Designing a minibinder against 14-3-3-like protein GF14 lambda

A tryptophan, the only one in the binding site, sat at one end of a helical surface on the target, the rosid 14-3-3-like protein GF14 lambda. The design facing it was a 63-residue minibinder with two helices. Every structure and every outcome described here was computed rather than measured.

Target sequence: MLPSSSSSSCSGSTPATQLTVKSSLCRLQKCDRLRTAWRIISSIEQKGGKNEEHVVLVKEYRSKMEGDLSYVCASILTLLDSNLISTVAASLSKVFYLKMKGDYQRYLAEFKVDDERKAAAEDTMLSYTTSITFYNGVWL

Starting binder: NDKKDEIIKELDDTSGAATKSFIKVVKLEDDDDDDDEDKKKKYKKLFGKNLIREKKLFKKLMQ

Backbone model:
């Protein structure tokens, strides 16, 4: 059994804040990698090929990547809504978090189709517009 | 498709890689020693005129 020890009294950096940043960075970087991979597989799919089995496999891989992208974007949007944007006091960072919310909603709109694309696009426009409104209110 | 790819590239260039900007904003939030004027200048550099351009480019992408 290990003895527990605690250090306190210093006003230094908090481990919880740094852990939150590291876990958020992991999700952001995964989203970046998935976006890159999606563009590559979509290019291969657009070019097509004569082998029907390869065409089907390429489409299935793209669909799986779209599922992974949807999941990762939803995770980031939940973080933004629950932990960052929900701050009651107006802050300079809120402009950026609203712009960032628009970015991840845009990433969904880039591959979604039909009604899901329309919904993502409307959400993107709302988030960007709200960010612009806050930006103007902070400076003007 | 080529037109849409060009717009997406321009959007990503204008957005300034969300990951890098997130790190900068988190660092700005943790810096309690900056005065209010310095914080406003740093945030202005992060946002600039790109918010309006980003919105316009996205409208074009969805057309």

In the starting model, the binder's first helix ran past target R106 and F96, while its second stretched from that tryptophan, W139, past I132 and Y128 to R117. Each mutant carried one edit to the binder and was compared with the best design so far.

The first mutant, K55Y, replaced a lysine that lay against target M125, Y128 and I132 and hydrogen-bonded to T129. Due to this edit, the predicted interaction was undermined. The tyrosine touched the same residues but made no hydrogen bond to T129. Lysine's greasy stem and polar tip probably suited this mixed surface better.

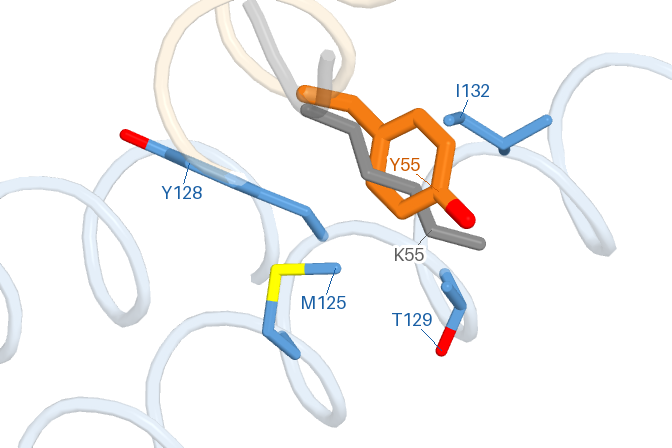
K55Y beside target M125, Y128, T129 and I132, with the old side chain gray, the new one orange and target residues blue. Each close-up shows one of several predicted models, with close polar atoms joined by dashes; a bond that most other predictions lack is treated as absent in the text.

F58Y added a hydroxyl to a ring nestled among target R106, A109, A121, T124, M125 and Y128. Relative to the best design so far, it made a poorer predicted binder. The tyrosine lost contact with A109, and binder M62 left target R117. The pocket may have had little room for a polar addition.

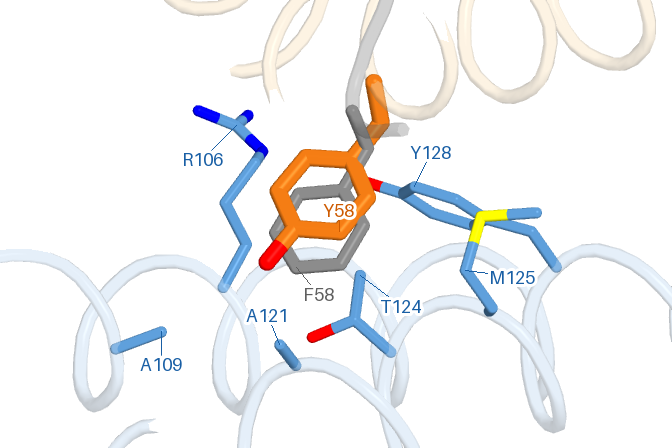
F58Y among target R106, A109, A121, T124, M125 and Y128.

M62R changed a methionine that rested on target A109, R117 and A121. It yielded a binder expected to grip the target far less firmly. The arginine touched A121 and M125, abandoning A109 and R117. A positive charge was probably unwelcome beside small nonpolar residues and another arginine.

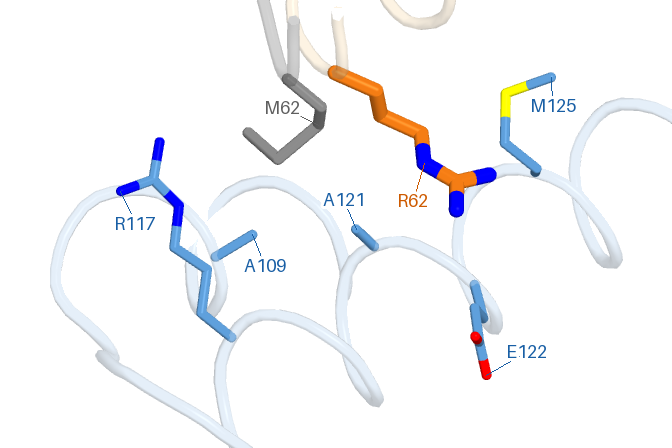
M62R with target A109, R117, A121, E122 and M125.

L51E put an acid in place of a leucine lying against target K99, I132 and Y135. After this edit, the binder showed a large loss in predicted affinity. The complex could not be modelled with confidence, so no new contacts could be read. Burying a charge against a largely nonpolar patch was the likely cost.

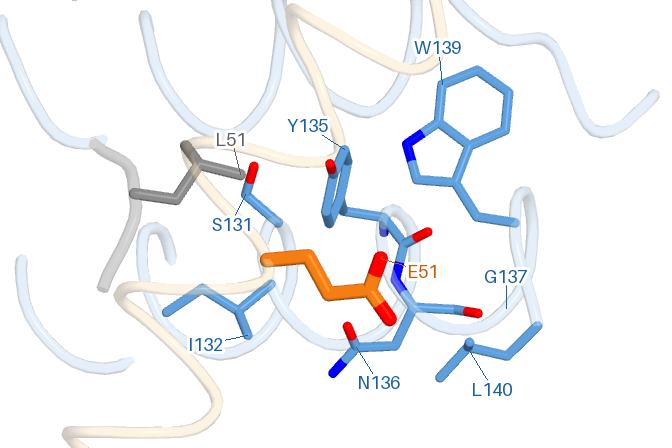
L51E laid onto the earlier design's pose, near target S131, I132, Y135 and W139.

K39R exchanged a lysine that only grazed target L92. The modelled interaction was essentially undisturbed. The arginine grazed L92 too, as suited a similar residue at the rim. Binder S15 lost its backbone hydrogen bond to target K99, as it had with K55Y, F58Y and M62R, so that bond alone was unlikely to explain their results. The starting design was retained.

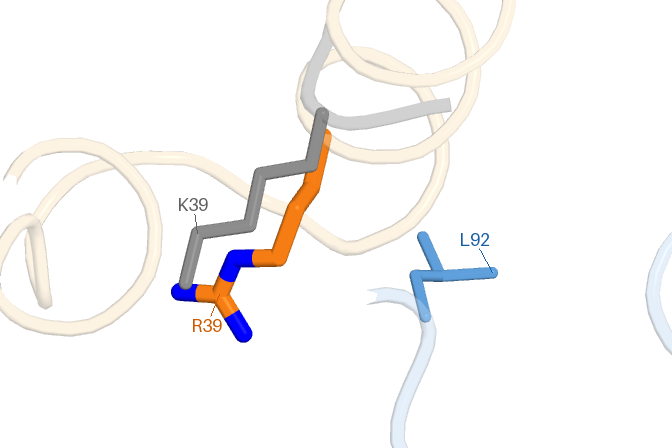
K39R beside target L92.

M62Q returned to the methionine on target A109, R117 and A121. Relative to the best design so far, this mutant was predicted to be a poorer binder. Glutamine hydrogen-bonded to R117 and kept A121, but lost A109. Both replacements at this position gave up A109, suggesting that nonpolar packing mattered more here than a new hydrogen bond.

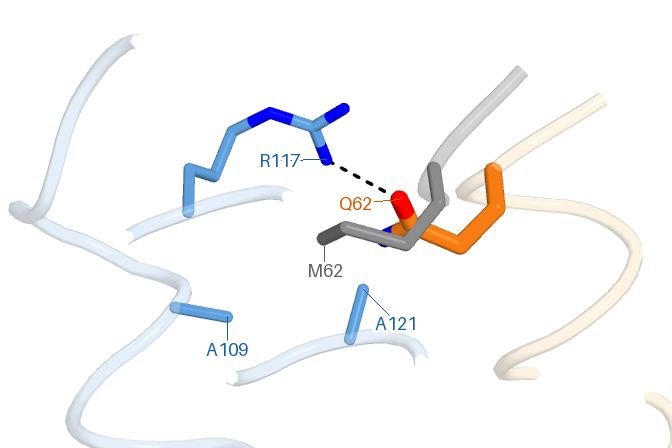
M62Q with target A109, R117 and A121.

L61D altered a leucine in only glancing contact with target E110 and R117. It yielded a far weaker computed grip. The aspartate just brushed R117, but on the first helix, binder L11 left target R106 and binder D12 lost its salt bridges to target R35 and R106. An acid near E110 may have been repelled, or the leucine may have helped hold the binder's helices together.

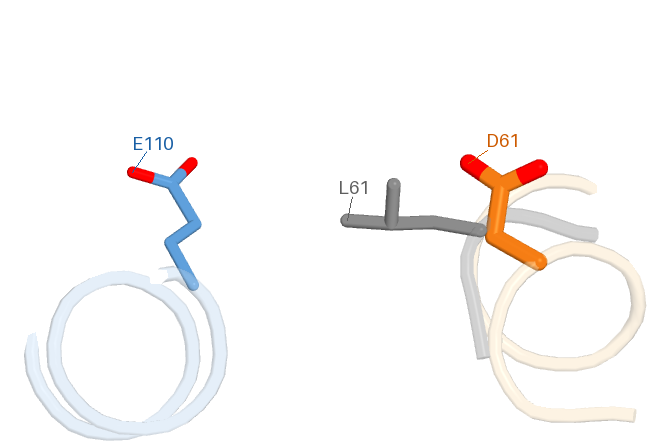
L61D near target E110.

K44L replaced a lysine that leaned on target W139. After this edit, the binder showed a gain in predicted affinity. The leucine kept W139, added target L92 and Y135, and made a backbone hydrogen bond to Y135. A branched nonpolar side chain plausibly fitted this hydrophobic cluster better than a charged one. The binder also settled differently: its S15 hydrogen-bonded to target D103, its T19 moved from L28 to F96, and its F22 reached L92. This mutant became the best design so far, and K44L was carried forward.

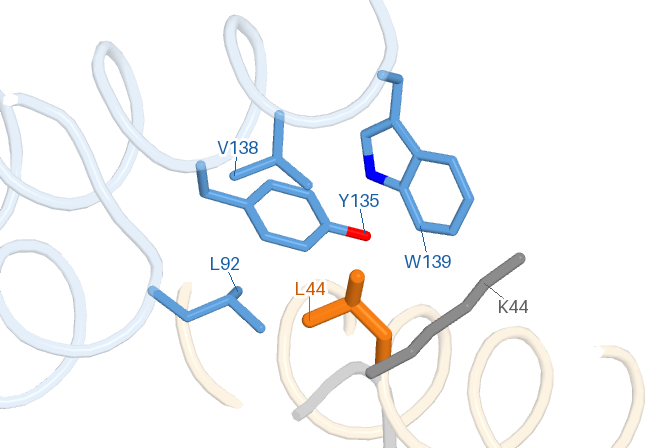
K44L among target L92, Y135, V138 and W139.

D5F put an aromatic ring where an aspartate had made no lasting contact with the target. Due to the edit, the modelled interaction was undermined. The phenylalanine reached target W38 and S42, but the binder moved, breaking the contacts of its T19 with F96 and its F22 with L92, along with L44's hydrogen bond to Y135. The new foothold apparently came at the expense of more useful ones.

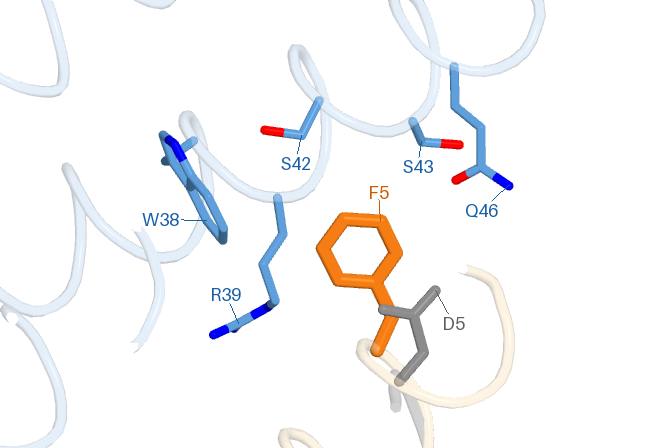
D5F with target W38, R39, S42, S43 and Q46.

F47K changed a phenylalanine set against target V95, F96 and Y135. Relative to the best design so far, it made a far poorer predicted binder. The lysine found no stable partner, and the binder slid, with its I8 leaving target E110 and its F22 leaving L92. The ring had probably anchored the second helix on this nonpolar patch.

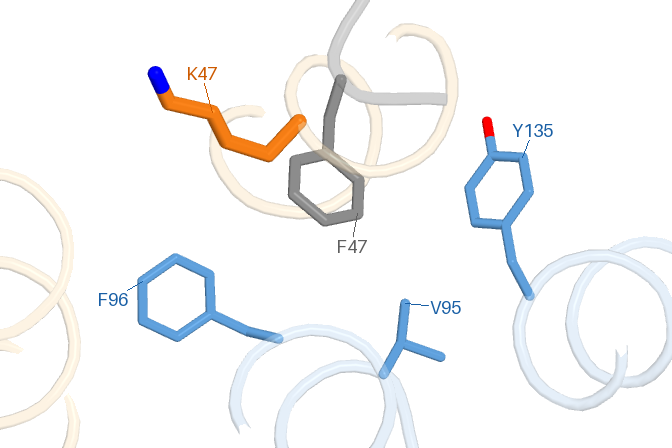
F47K with target V95, F96 and Y135.

K4R lengthened a lysine that skimmed target E110. It yielded a binder expected to grip about as firmly as the best design so far. The arginine hydrogen-bonded to the backbone of E110, but such a bond at the edge, in competition with water, may be worth little. The edit was not kept.

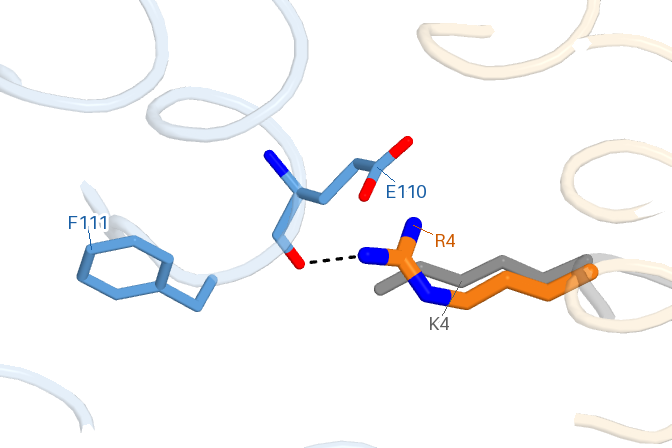
K4R near target E110 and F111.

F22D replaced a ring that by then lay on target L92 and F96. After this edit, the binder showed a loss in predicted affinity. The aspartate touched only F96, while binder T19 lost F96 and binder F47 lost Y135. A short charged side chain presumably could not cover the same hydrophobic surface.

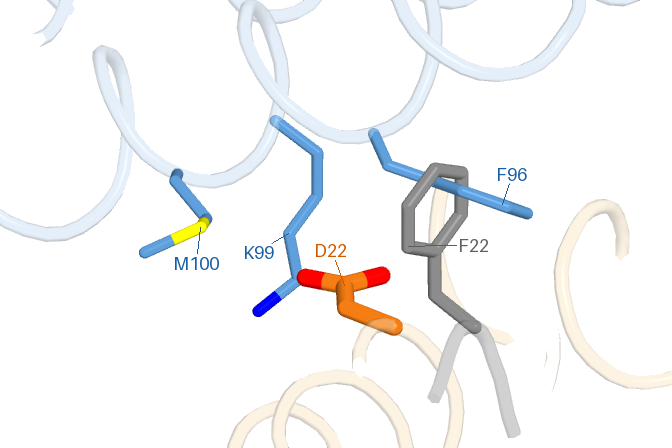
F22D, with the old binder laid onto the new pose, near target F96, K99 and M100.

D5N removed the charge from the aspartate that had no regular target partner. The predicted interaction was undisturbed, and the edit was not kept. The asparagine stayed equally unengaged. Taken with D5F, this suggested that the charge mattered little, provided the side chain remained small and polar.

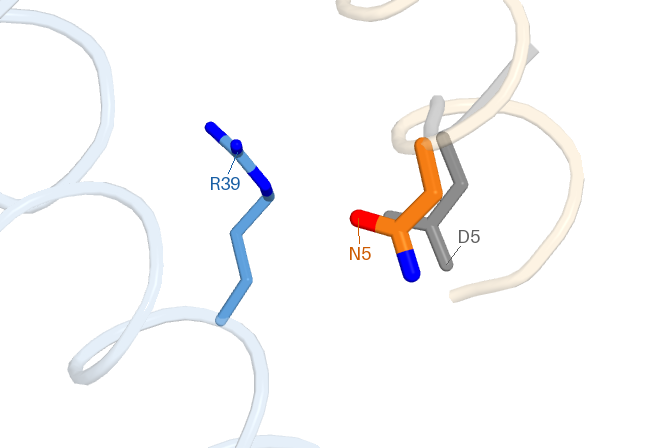
D5N near target R39.

K55V shortened the lysine that spanned target M125, Y128 and I132 and bonded to T129. Relative to the best design so far, it made a poorer binder in the prediction. Valine kept M125 and Y128 but reached neither I132 nor T129. Like tyrosine, it lacked the hydrogen bond, which supported the idea that lysine's flexible reach and polar tip were useful.

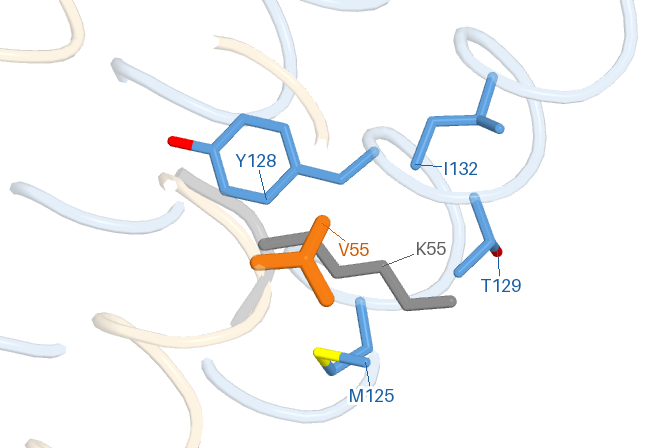
K55V with target M125, Y128, T129 and I132.

E29I swapped a glutamate that, in the best design so far, merely brushed target L92. It yielded a binder predicted to grip less firmly. The isoleucine came no further into contact, while binder I8 lost target E110 and binder M62 lost A109. The local contacts did not explain the result.

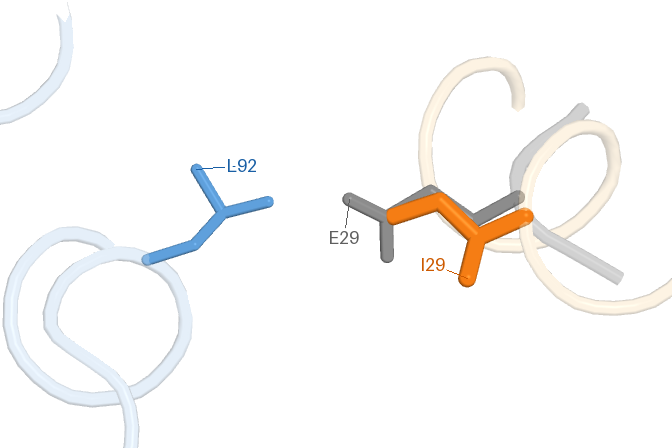
E29I beside target L92.

F47N revisited the ring on target V95, F96 and Y135, this time with a small neutral amide. After the edit, the binder showed a large loss in computed affinity. The asparagine held no dependable contact, the binder was displaced, and its F58 lost target A109. Since neutral and charged replacements fared alike, the missing hydrophobic ring was the likely common cause.

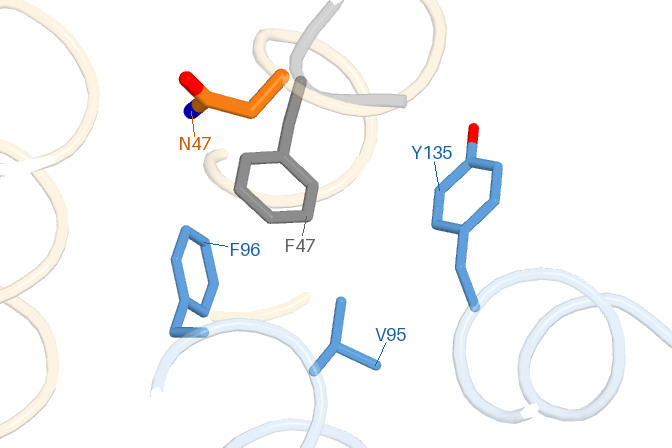
F47N with target V95, F96 and Y135.

L51T changed the leucine that now sat against target K99, S131 and I132. Due to this edit, the predicted interaction was severely undermined. Threonine touched K99, Y128 and I132, but the binder repositioned, losing the hydrogen bond from its S15 to K99 and the contact of its F22 with L92. Threonine was probably too small and polar for the space.

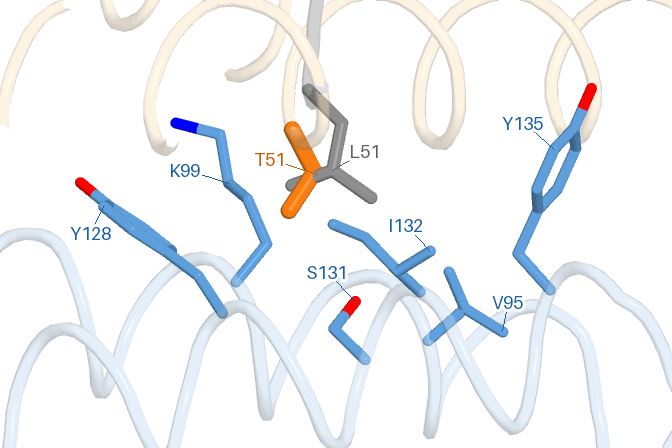
L51T among target V95, K99, Y128, S131, I132 and Y135.

L51A trimmed the same leucine, on target K99, S131 and I132, to a methyl group. Relative to the best design so far, it made a far poorer modelled binder. Alanine reached only K99, and the binder again changed position. Being nonpolar was apparently not enough without the bulk to fill the space.

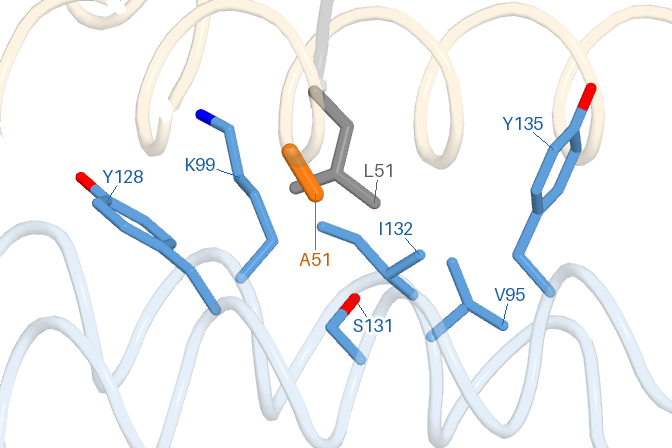
L51A among target V95, K99, Y128, S131, I132 and Y135.

L51I moved the branch point of that leucine lying against target K99, S131 and I132. It yielded a binder predicted to grip more firmly, and the edit was kept. Isoleucine retained K99 and I132 but not S131. Elsewhere, binder F22 gained target S93, binder V25 and F47 gained L92, and F47 lost Y135. Unlike glutamate, threonine and alanine, isoleucine preserved the nonpolar bulk, and its shape may have let both helices settle around L92.

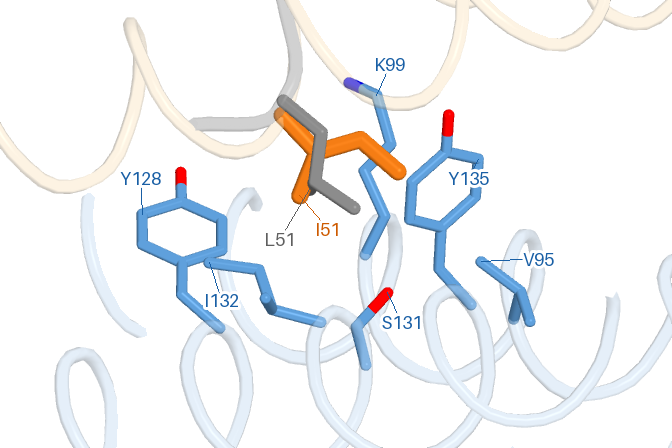
L51I among target V95, K99, Y128, S131, I132 and Y135.

The best design overall was therefore K44L/L51I, predicted to bind far better than the starting design and with a confidently modelled interface.

Final binder: NDKKDEIIKELDDTSGAATKSFIKVVKLEDDDDDDDEDKKKKYLKLFGKNIIREKKLFKKLMQ

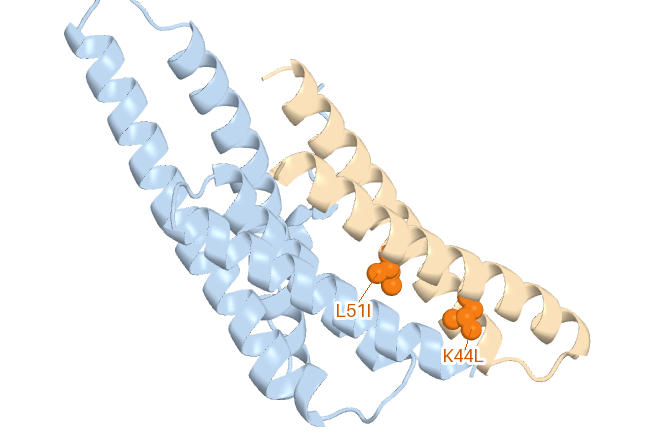
The whole final complex, with the target pale blue, the binder pale orange and the side chains that differ from the start as orange spheres.

For this target, the predictions favored a run of well-fitted nonpolar side chains on the binder's second helix. These were leucine at 44 for target L92, Y135 and W139; phenylalanine at 47 for L92, V95 and F96; isoleucine at 51 for K99 and I132; phenylalanine at 58 for the pocket around A109 and M125; and methionine at 62 for A109, R117 and A121. Binder L61 was worth keeping despite its slight contact, as was F22 on the first helix, over target L92 and F96.

Among polar residues, the predictions favored lysine at binder position 55, reaching target T129, and glutamate over isoleucine at 29. The salt bridges from binder D12 to target R35 and R106, and from binder E54 to target K99, remained in the final model but were never edited directly. Conservative swaps at binder positions 4, 5 and 39 made little difference. The changes to avoid were charge or polarity at the nonpolar anchors, a smaller side chain at 51, and a bulky ring at 5, whose new contacts came with losses elsewhere.